Interviewer: What surface of the target does this binder cover?

Designer: A patch of helices, strands and loops on a Bacteroidota N-acetyltransferase of the NAT_SF superfamily, possibly one domain of a larger protein. Every structure and outcome here is predicted, and none is measured.

Interviewer: The target sequence is: MKLIFKSINKGDQNEVLKLFKKSAEKINRLNIDHWQYWKNPPSEKIKWVEEGIENNEYFFVQNTHYETLGMVRILEQDLVYWGEQSEKAKYIHSLVVKEKYNGNGIGSLILHNVANDAKVKHCKYLRLDVDSKNSKLCKYYEKQGFKKVGIKKLPLSVYTLYQKKLI

The starting minibinder, 75 residues long, is: RLGLLAIDDEEDADGRPVFTFREYNVPRRRNLRRERRFRLLVRTADGFIVEDPDGRRYRLRMIDPALFSPERLPQ

Computed backbone of the complex, before any changes:
């Protein structure tokens, strides 16, 4: 399946927030309850999303029929989790696959496409972070070729820092 | 305004966890505005209620696991 990454703009903001809300409902069913504010997000959360849209960090991921399968946020730096880094990398956040497309390998296809694009752009790494308690997701990224390179201790959990070498 | 919240494995004299809260004007650009030390009073559904050394209380609402929005609570 070929994927199309379409830049999200200001006019798409409500659709982005809807996808976050649906993702939070799924996470709640998995007893990961700290995402409940996506159902009624505070203004600061909305501003955080707006900044990402203004910086061209958000993409809808579509099939060749222009159906939206999900979205992804791709950063050029991630000072919050990774701090300052010397080598060029892409940082993946907010990877969401619509529920009706779950179980079809769409998430791994998105990661593969992002990795290939990053490689063309001369990035050495593709990087992300995962809650260390989410062992299933940690194993998923490890099977995708990501390696643990550190941790980030946060008030509610510890996050594992993963990177995949591209060149 | 948003702040990065870090755990330093510290406790106050009463055994309460202490958080370091680093506020940035724009977090991704690292313009540190100030750093505050908060002791944990209550864990809430979407964050924490905390107290600074002067006794001021704040609600910290989670925007992201590393980022919180502080709101001063009335006395």
């Amino acid at each position: 399946m070929k994927l199309i990454f379409k830049s999200i703009n200001k006019g798409d903001q409500n659709e982005v927030l809807k996808l976050f809300k649906k993702s939070a409902e799924k996470i709640n069913r998995l007893n990961i309850d700290h995402w409940q504010y996506w159902k009624n997000p505070p203004s600061e959360k909305i501003k955080w999303v707006e900044e990402g849209i203004e910086n061209n960090e958000y993409f809808f991921v579509q099939n060749t029929h222009y159906e939206t399968l999900g979205m992804v946020r791709i950063l050029e730096q991630d000072l919050v989790y990774w701090g300052e880094q010397s080598e060029k990398a892409k940082y993946i956040h907010s990877l969401v696959v619509k529920e009706k497309y779950n179980g079809n390998g769409i998430g791994s296809l998105i990661l593969h496409n992002v990795a290939n694009d990053a490689k063309v752009k001369h990035c050495k790494y593709l990087r992300l972070d995962v809650d260390s308690k989410n062992s299933k997701l940690c194993k998923y990224y490890e099977k995708q070729g990501f390696k643990k390179v550190g941790i980030k201790k946060l008030p509610l959990s510890v996050y594992t820092l993963y990177q995949k070498k591209l060149i | 305004r948003l702040g990065l919240l870090a755990i330093d494995d510290e406790e106050d004299a009463d055994g309460r966890p202490v958080f370091t809260f680093r506020e940035y004007n724009v977090p991704r650009r690292r313009n540190l505005r100030r750093e505050r030390r908060f002791r944990l009073l209550v864990r809430t559904a979407d964050g924490f209620i905390v107290e600074d050394p002067d006794g001021r209380r704040y609600r910290l609402r989670m925007i992201d696991p590393a980022l919180f929005s502080p709101e001063r609570l009335p006395q």

What does the binder substitution I63->F do?

Designer: Computed binding goes down. Neither version settles into a reliable position on the target, so contacts cannot explain why the larger ring in strand 6 fares worse. I63 stays.

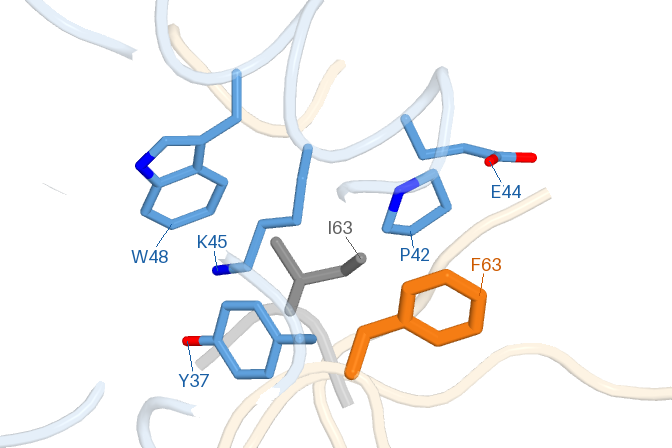
I63->F, with the old side chain gray, the new one orange, and target residues including E44, K45 and W48 blue. The close-ups each come from a single predicted structure, whose polar contacts are dashed; the text counts only contacts that most of the models share.

Interviewer: And R30->K, in strand 3?

Designer: Computed binding is about the same. Lysine preserves the positive charge and makes no lasting contact with the target. The start remains the best design so far.

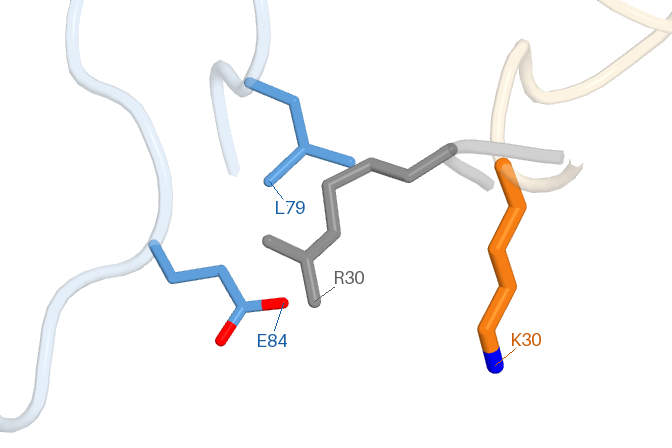
R30->K with target residues L79 and E84.

Interviewer: What about its neighbor, N31->L?

Designer: Computed binding goes up sharply. The binder, previously hard to place, now has a defined position, with L31 against the target's L79. Replacing a polar amide with a hydrocarbon probably suits that nonpolar partner. This becomes the best design so far.

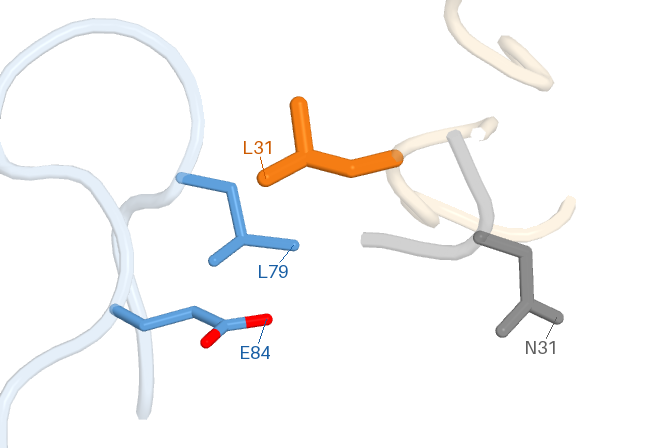
N31->L near target residues L79 and E84, with the old binder laid onto the new pose.

Interviewer: Building on L31, what does S69->W do?

Designer: It leaves computed binding essentially unchanged. Both side chains rest against the target's E44 from strand 7. Binder M62 gains contact with target L156, while binder R1 loses target E44 and K47, so the changes may offset each other. S69 stays.

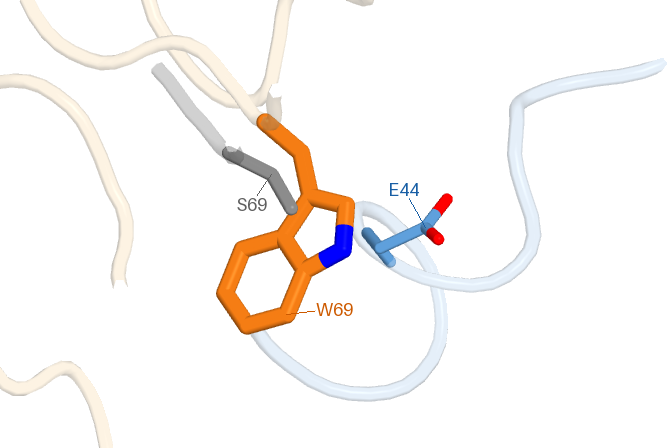
S69->W with target residue E44.

Interviewer: How does R1->L + D64->W fare?

Designer: Computed binding goes far down, and the binder's placement becomes uncertain. R1, in a loop, had salt bridges to the target's E44 and E51, while D64, in strand 6, hydrogen-bonded to its Y81. Losing either charged side chain could matter, and this step cannot separate them.

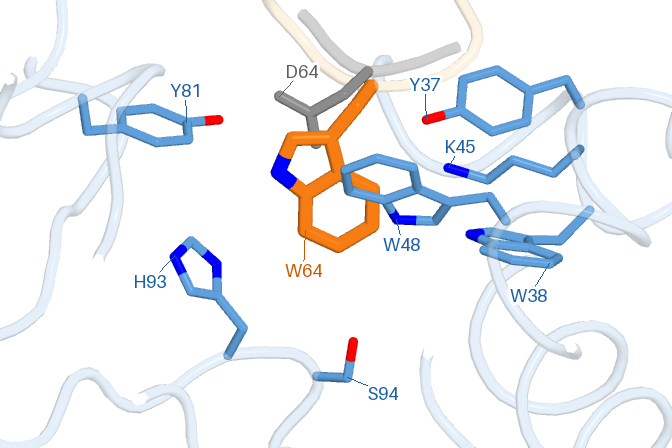
D64->W among target residues including W38, W48 and Y81.

Interviewer: What happens with Y24->R + A66->G?

Designer: Computed binding drops steeply, again leaving no dependable placement. Y24, in strand 2, lay against the target's V80, and loop residue A66 against its Y81 and L154. Arginine brings charge to a nonpolar contact, and glycine removes a methyl group and adds flexibility. Either could be responsible.

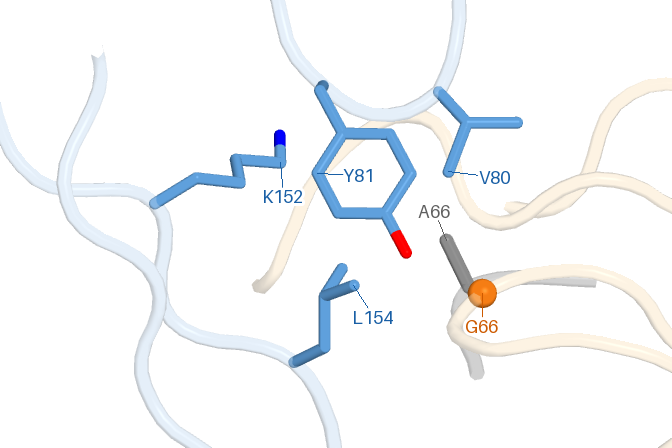
A66->G with target residues V80, Y81, K152 and L154.

Interviewer: And R1->K + F21->R?

Designer: Computed binding goes down a long way. Lysine keeps the charge but not R1's salt bridges, and arginine in strand 2 loses F21's contact with the target's P155. New contacts elsewhere, including binder D8 with target K152, apparently cannot compensate. Neither substitution can be blamed alone.

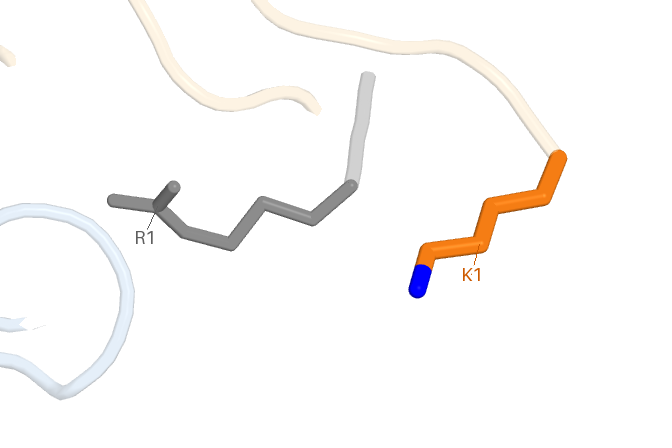
R1->K, with the old binder laid onto the new pose and no target residue near enough to draw.

Interviewer: What comes of R1->I + D9->E?

Designer: A large fall in computed binding. I1 holds no steady contact. In strand 1, D9 had a salt bridge to the target's K153, whereas the longer glutamate only grazes K153, L154 and P155. Both positions lose charge pairs, but their shares of the fall are unclear.

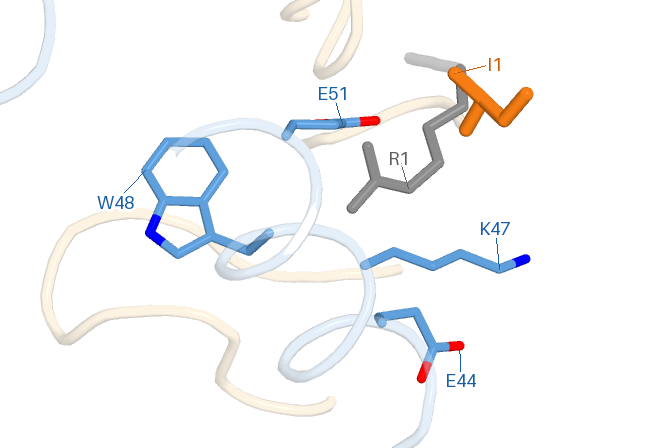
R1->I with target residues E44, K47, W48 and E51.

Interviewer: How about D9->V?

Designer: Computed binding goes up. Valine trades the salt bridge for a backbone-to-backbone hydrogen bond with the target's K153, and nestles against K153, L154 and P155. Its branched side chain favors strand geometry, which may help the backbones pair. Binder D8 also gains a salt bridge to target K152, while R1 loses contacts. V9 joins L31 in the best design so far.

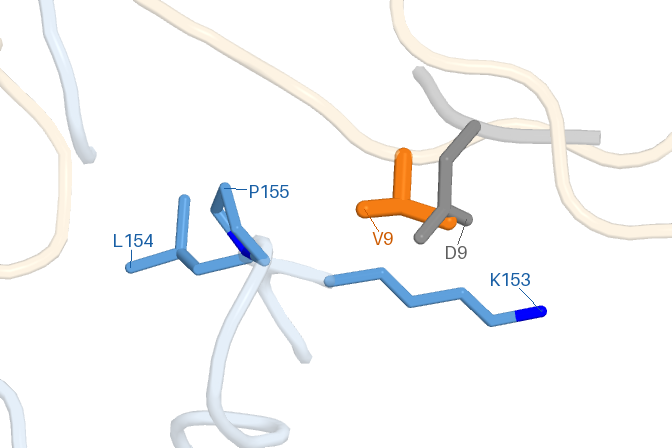
D9->V with target residues K153, L154 and P155.

Interviewer: From there, what does F19->R do in strand 2?

Designer: It sends computed binding down. Arginine still touches the target's P155, but an aromatic face probably fits the proline ring better than a flexible, charged chain does. Binder I7 also loses its contact with that proline.

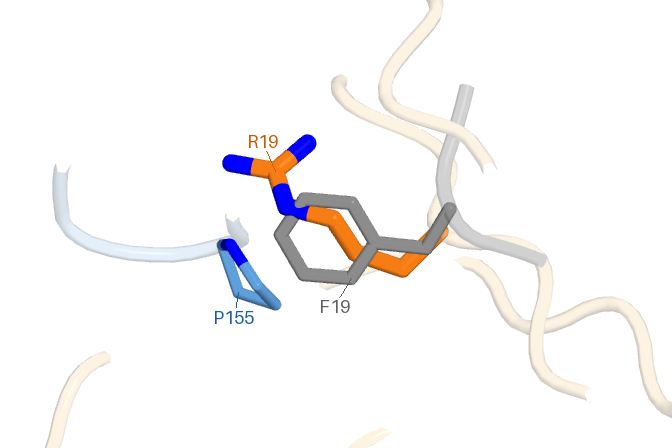
F19->R with target residue P155.

Interviewer: And F68->S, in strand 7?

Designer: Computed binding goes down heavily. F68 also leans on the target's P155, and the small, polar serine keeps no stable contact. The likely cost is lost nonpolar packing.

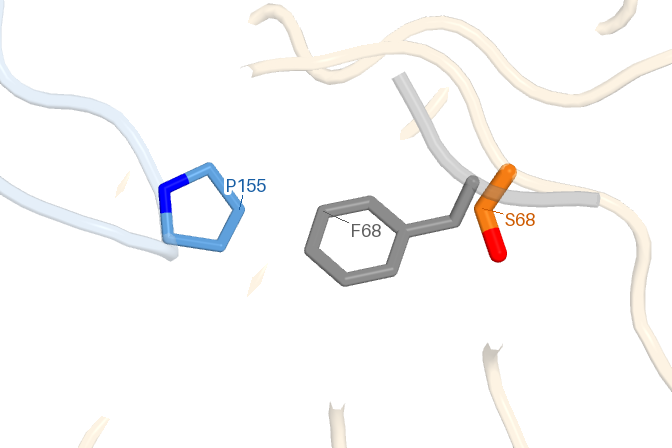
F68->S with target residue P155.

Interviewer: What is the effect of V9->Y?

Designer: Computed binding goes down. Tyrosine retains only the contact with the target's L154, losing P155 and K153, backbone hydrogen bond included. The ring may be too bulky to let the strands lie together, so V9 stays.

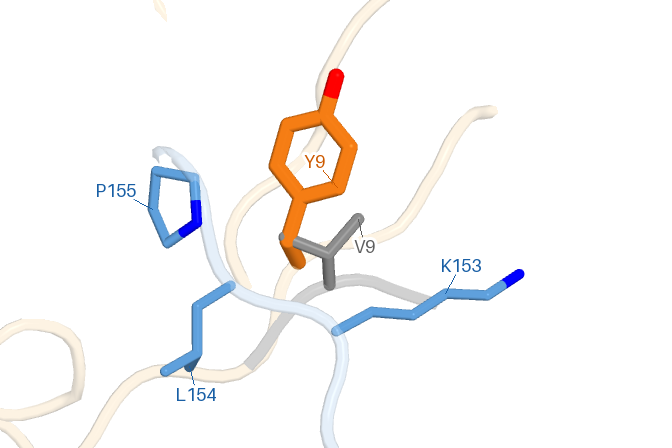
V9->Y with target residues K153, L154 and P155.

Interviewer: How does L31->Y + A66->M turn out?

Designer: Computed binding falls a great deal. Tyrosine merely brushes the target's L79, where leucine sat firmly. Methionine keeps target V80 and L154 but exchanges Y81 for K152, and binder V9 loses its backbone hydrogen bond. Extra bulk at either position may disturb the fit.

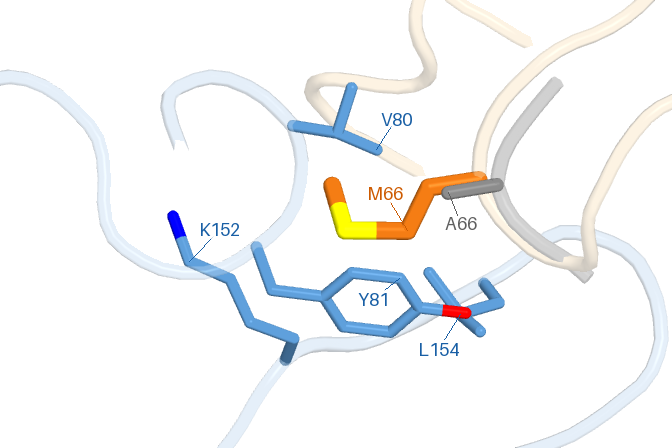
A66->M with target residues V80, Y81, K152 and L154.

Interviewer: What about D64->V + L67->F?

Designer: That pair takes computed binding down. Valine touches the target's Y81, but its side chain cannot keep aspartate's hydrogen bond. In strand 7, phenylalanine meets target W48 and V80, as leucine did. The missing bond is a plausible cause, though the larger ring may contribute.

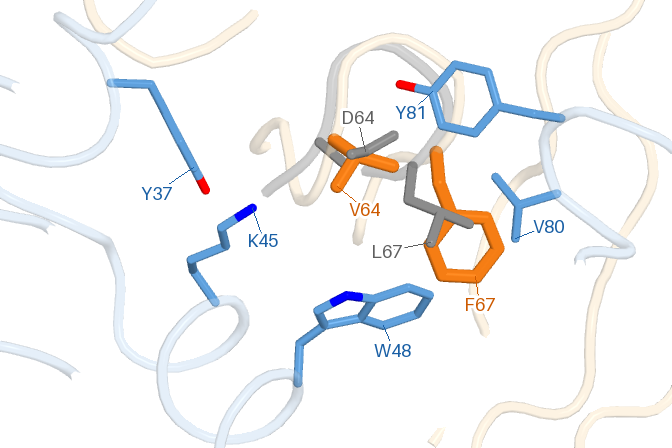
D64->V + L67->F with target residues including W48, V80 and Y81.

Interviewer: And D64->W on its own?

Designer: Computed binding goes down sharply. Tryptophan leaves the target's Y81 for its W38 and W48. This step isolates position 64 and suggests that a small hydrogen-bond acceptor beside Y81 is worth more than added aromatic surface.

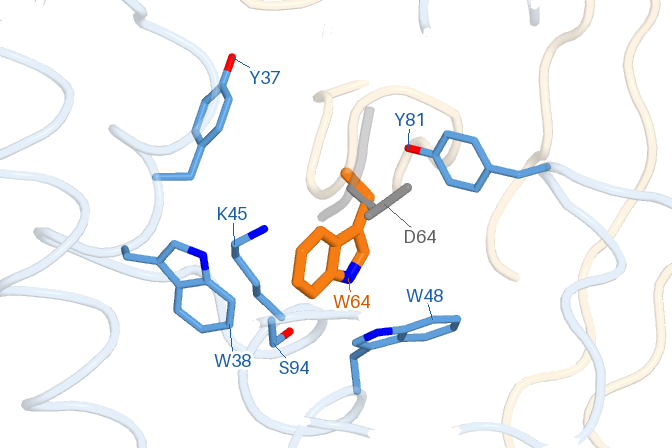
D64->W with target residues including Y37, W38, W48 and Y81.

Interviewer: What does P65->W + A66->I do in the adjoining loop?

Designer: Computed binding goes far down. Tryptophan keeps proline's contact with the target's H34, gives up Y159, and gains packing and a backbone hydrogen bond with Y81. Isoleucine keeps alanine's partners and adds target Y159. These contacts do not explain the drop, though crowding or the loss of proline's rigidity might.

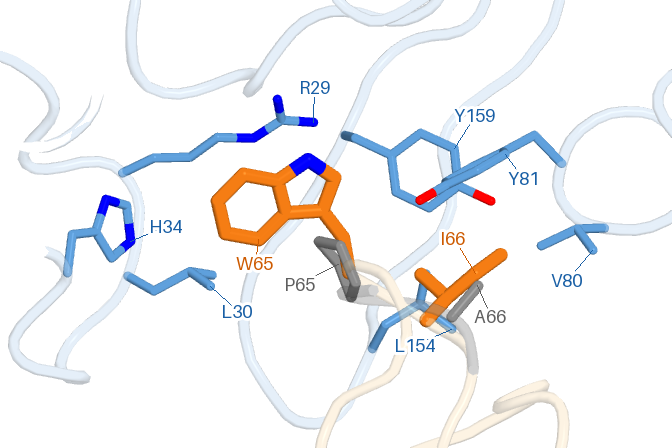
P65->W + A66->I with target residues including H34, Y81, L154 and Y159.

Interviewer: What happens with L5->V + P27->E?

Designer: Computed binding goes up strongly. Neither old residue had a steady partner. Now V5, in strand 1, sits against the target's V80, while loop residue E27 just skims its K47 and E51. The binder shifts, with R1 regaining its salt bridge to target E51 and D8 losing the one to target K152. Neither substitution can take sole credit, and both enter the best design so far.

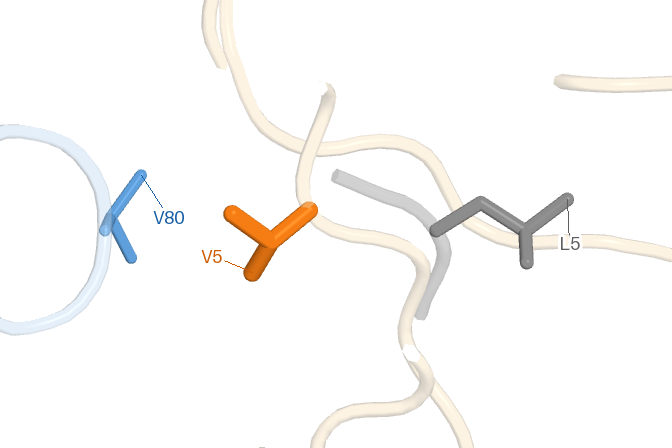
L5->V near target residue V80, with the old binder laid onto the new pose.

Interviewer: And R29->K, in strand 3?

Designer: Computed binding holds about level. Lysine keeps the salt bridge to the target's E57, so either positive side chain seems to serve. The close approach to the like-charged target R73 disappears, as does binder I63's packing against target K45. R29 stays.

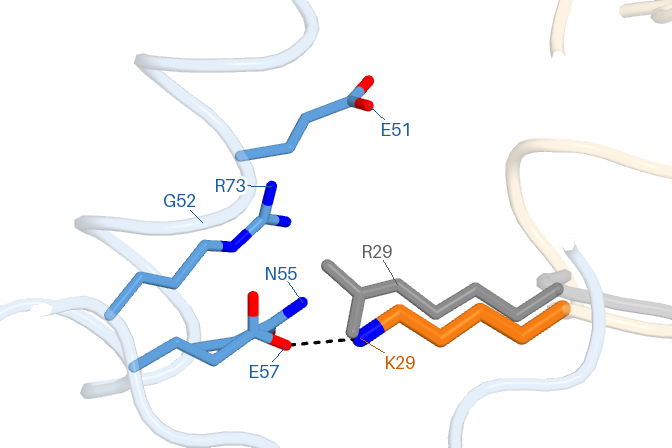
R29->K with target residues including N55, E57 and R73.

Interviewer: Which design ranks best overall?

Designer: The one carrying L5->V + D9->V + P27->E + N31->L, with computed binding far above the start and a confidently predicted interface. Its sequence is: RLGLVAIDVEEDADGRPVFTFREYNVERRRLLRRERRFRLLVRTADGFIVEDPDGRRYRLRMIDPALFSPERLPQ

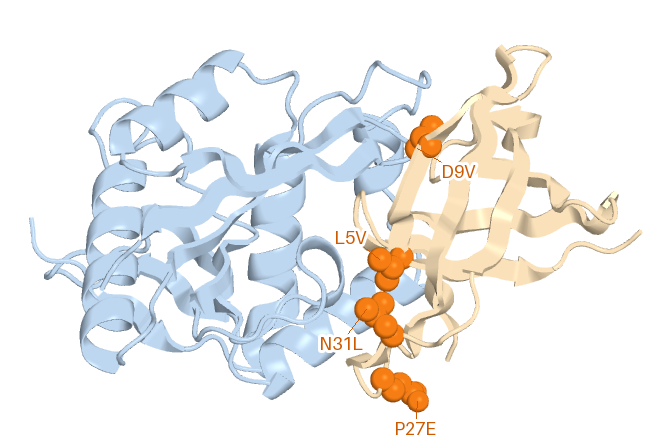
The whole final complex, with the target pale blue, the binder pale orange, and side chains that differ from the start as orange spheres.

Interviewer: So what does this target want from a binder?

Designer: The predictions favor well-fitted nonpolar side chains over two patches. On the helical patch, binder L31, Y24, V5 and L67 cover the target's L79, V80 and W48, with binder I63 also against W48. Along the target's K153 to P155, they favor a compact valine at binder position 9 and aromatic rings around the proline, from F19, F21 and F68. Single substitutions give the clearest support for L31, V9, F19 and F68.

Among polar contacts, they favor binder D64 hydrogen-bonding to target Y81, and accept arginine or lysine at position 29 facing target E57. Binder R1 pairs with target E44 and E51, but its own contribution is never isolated.

The predictions argue against charged or small polar replacements for the rings around P155, against tyrosine at 9, and against hydrophobic replacements for D64. Alanine looks safest at 66, although every substitution there comes paired with another. Added bulk is no dependable route to stronger predicted binding on this surface.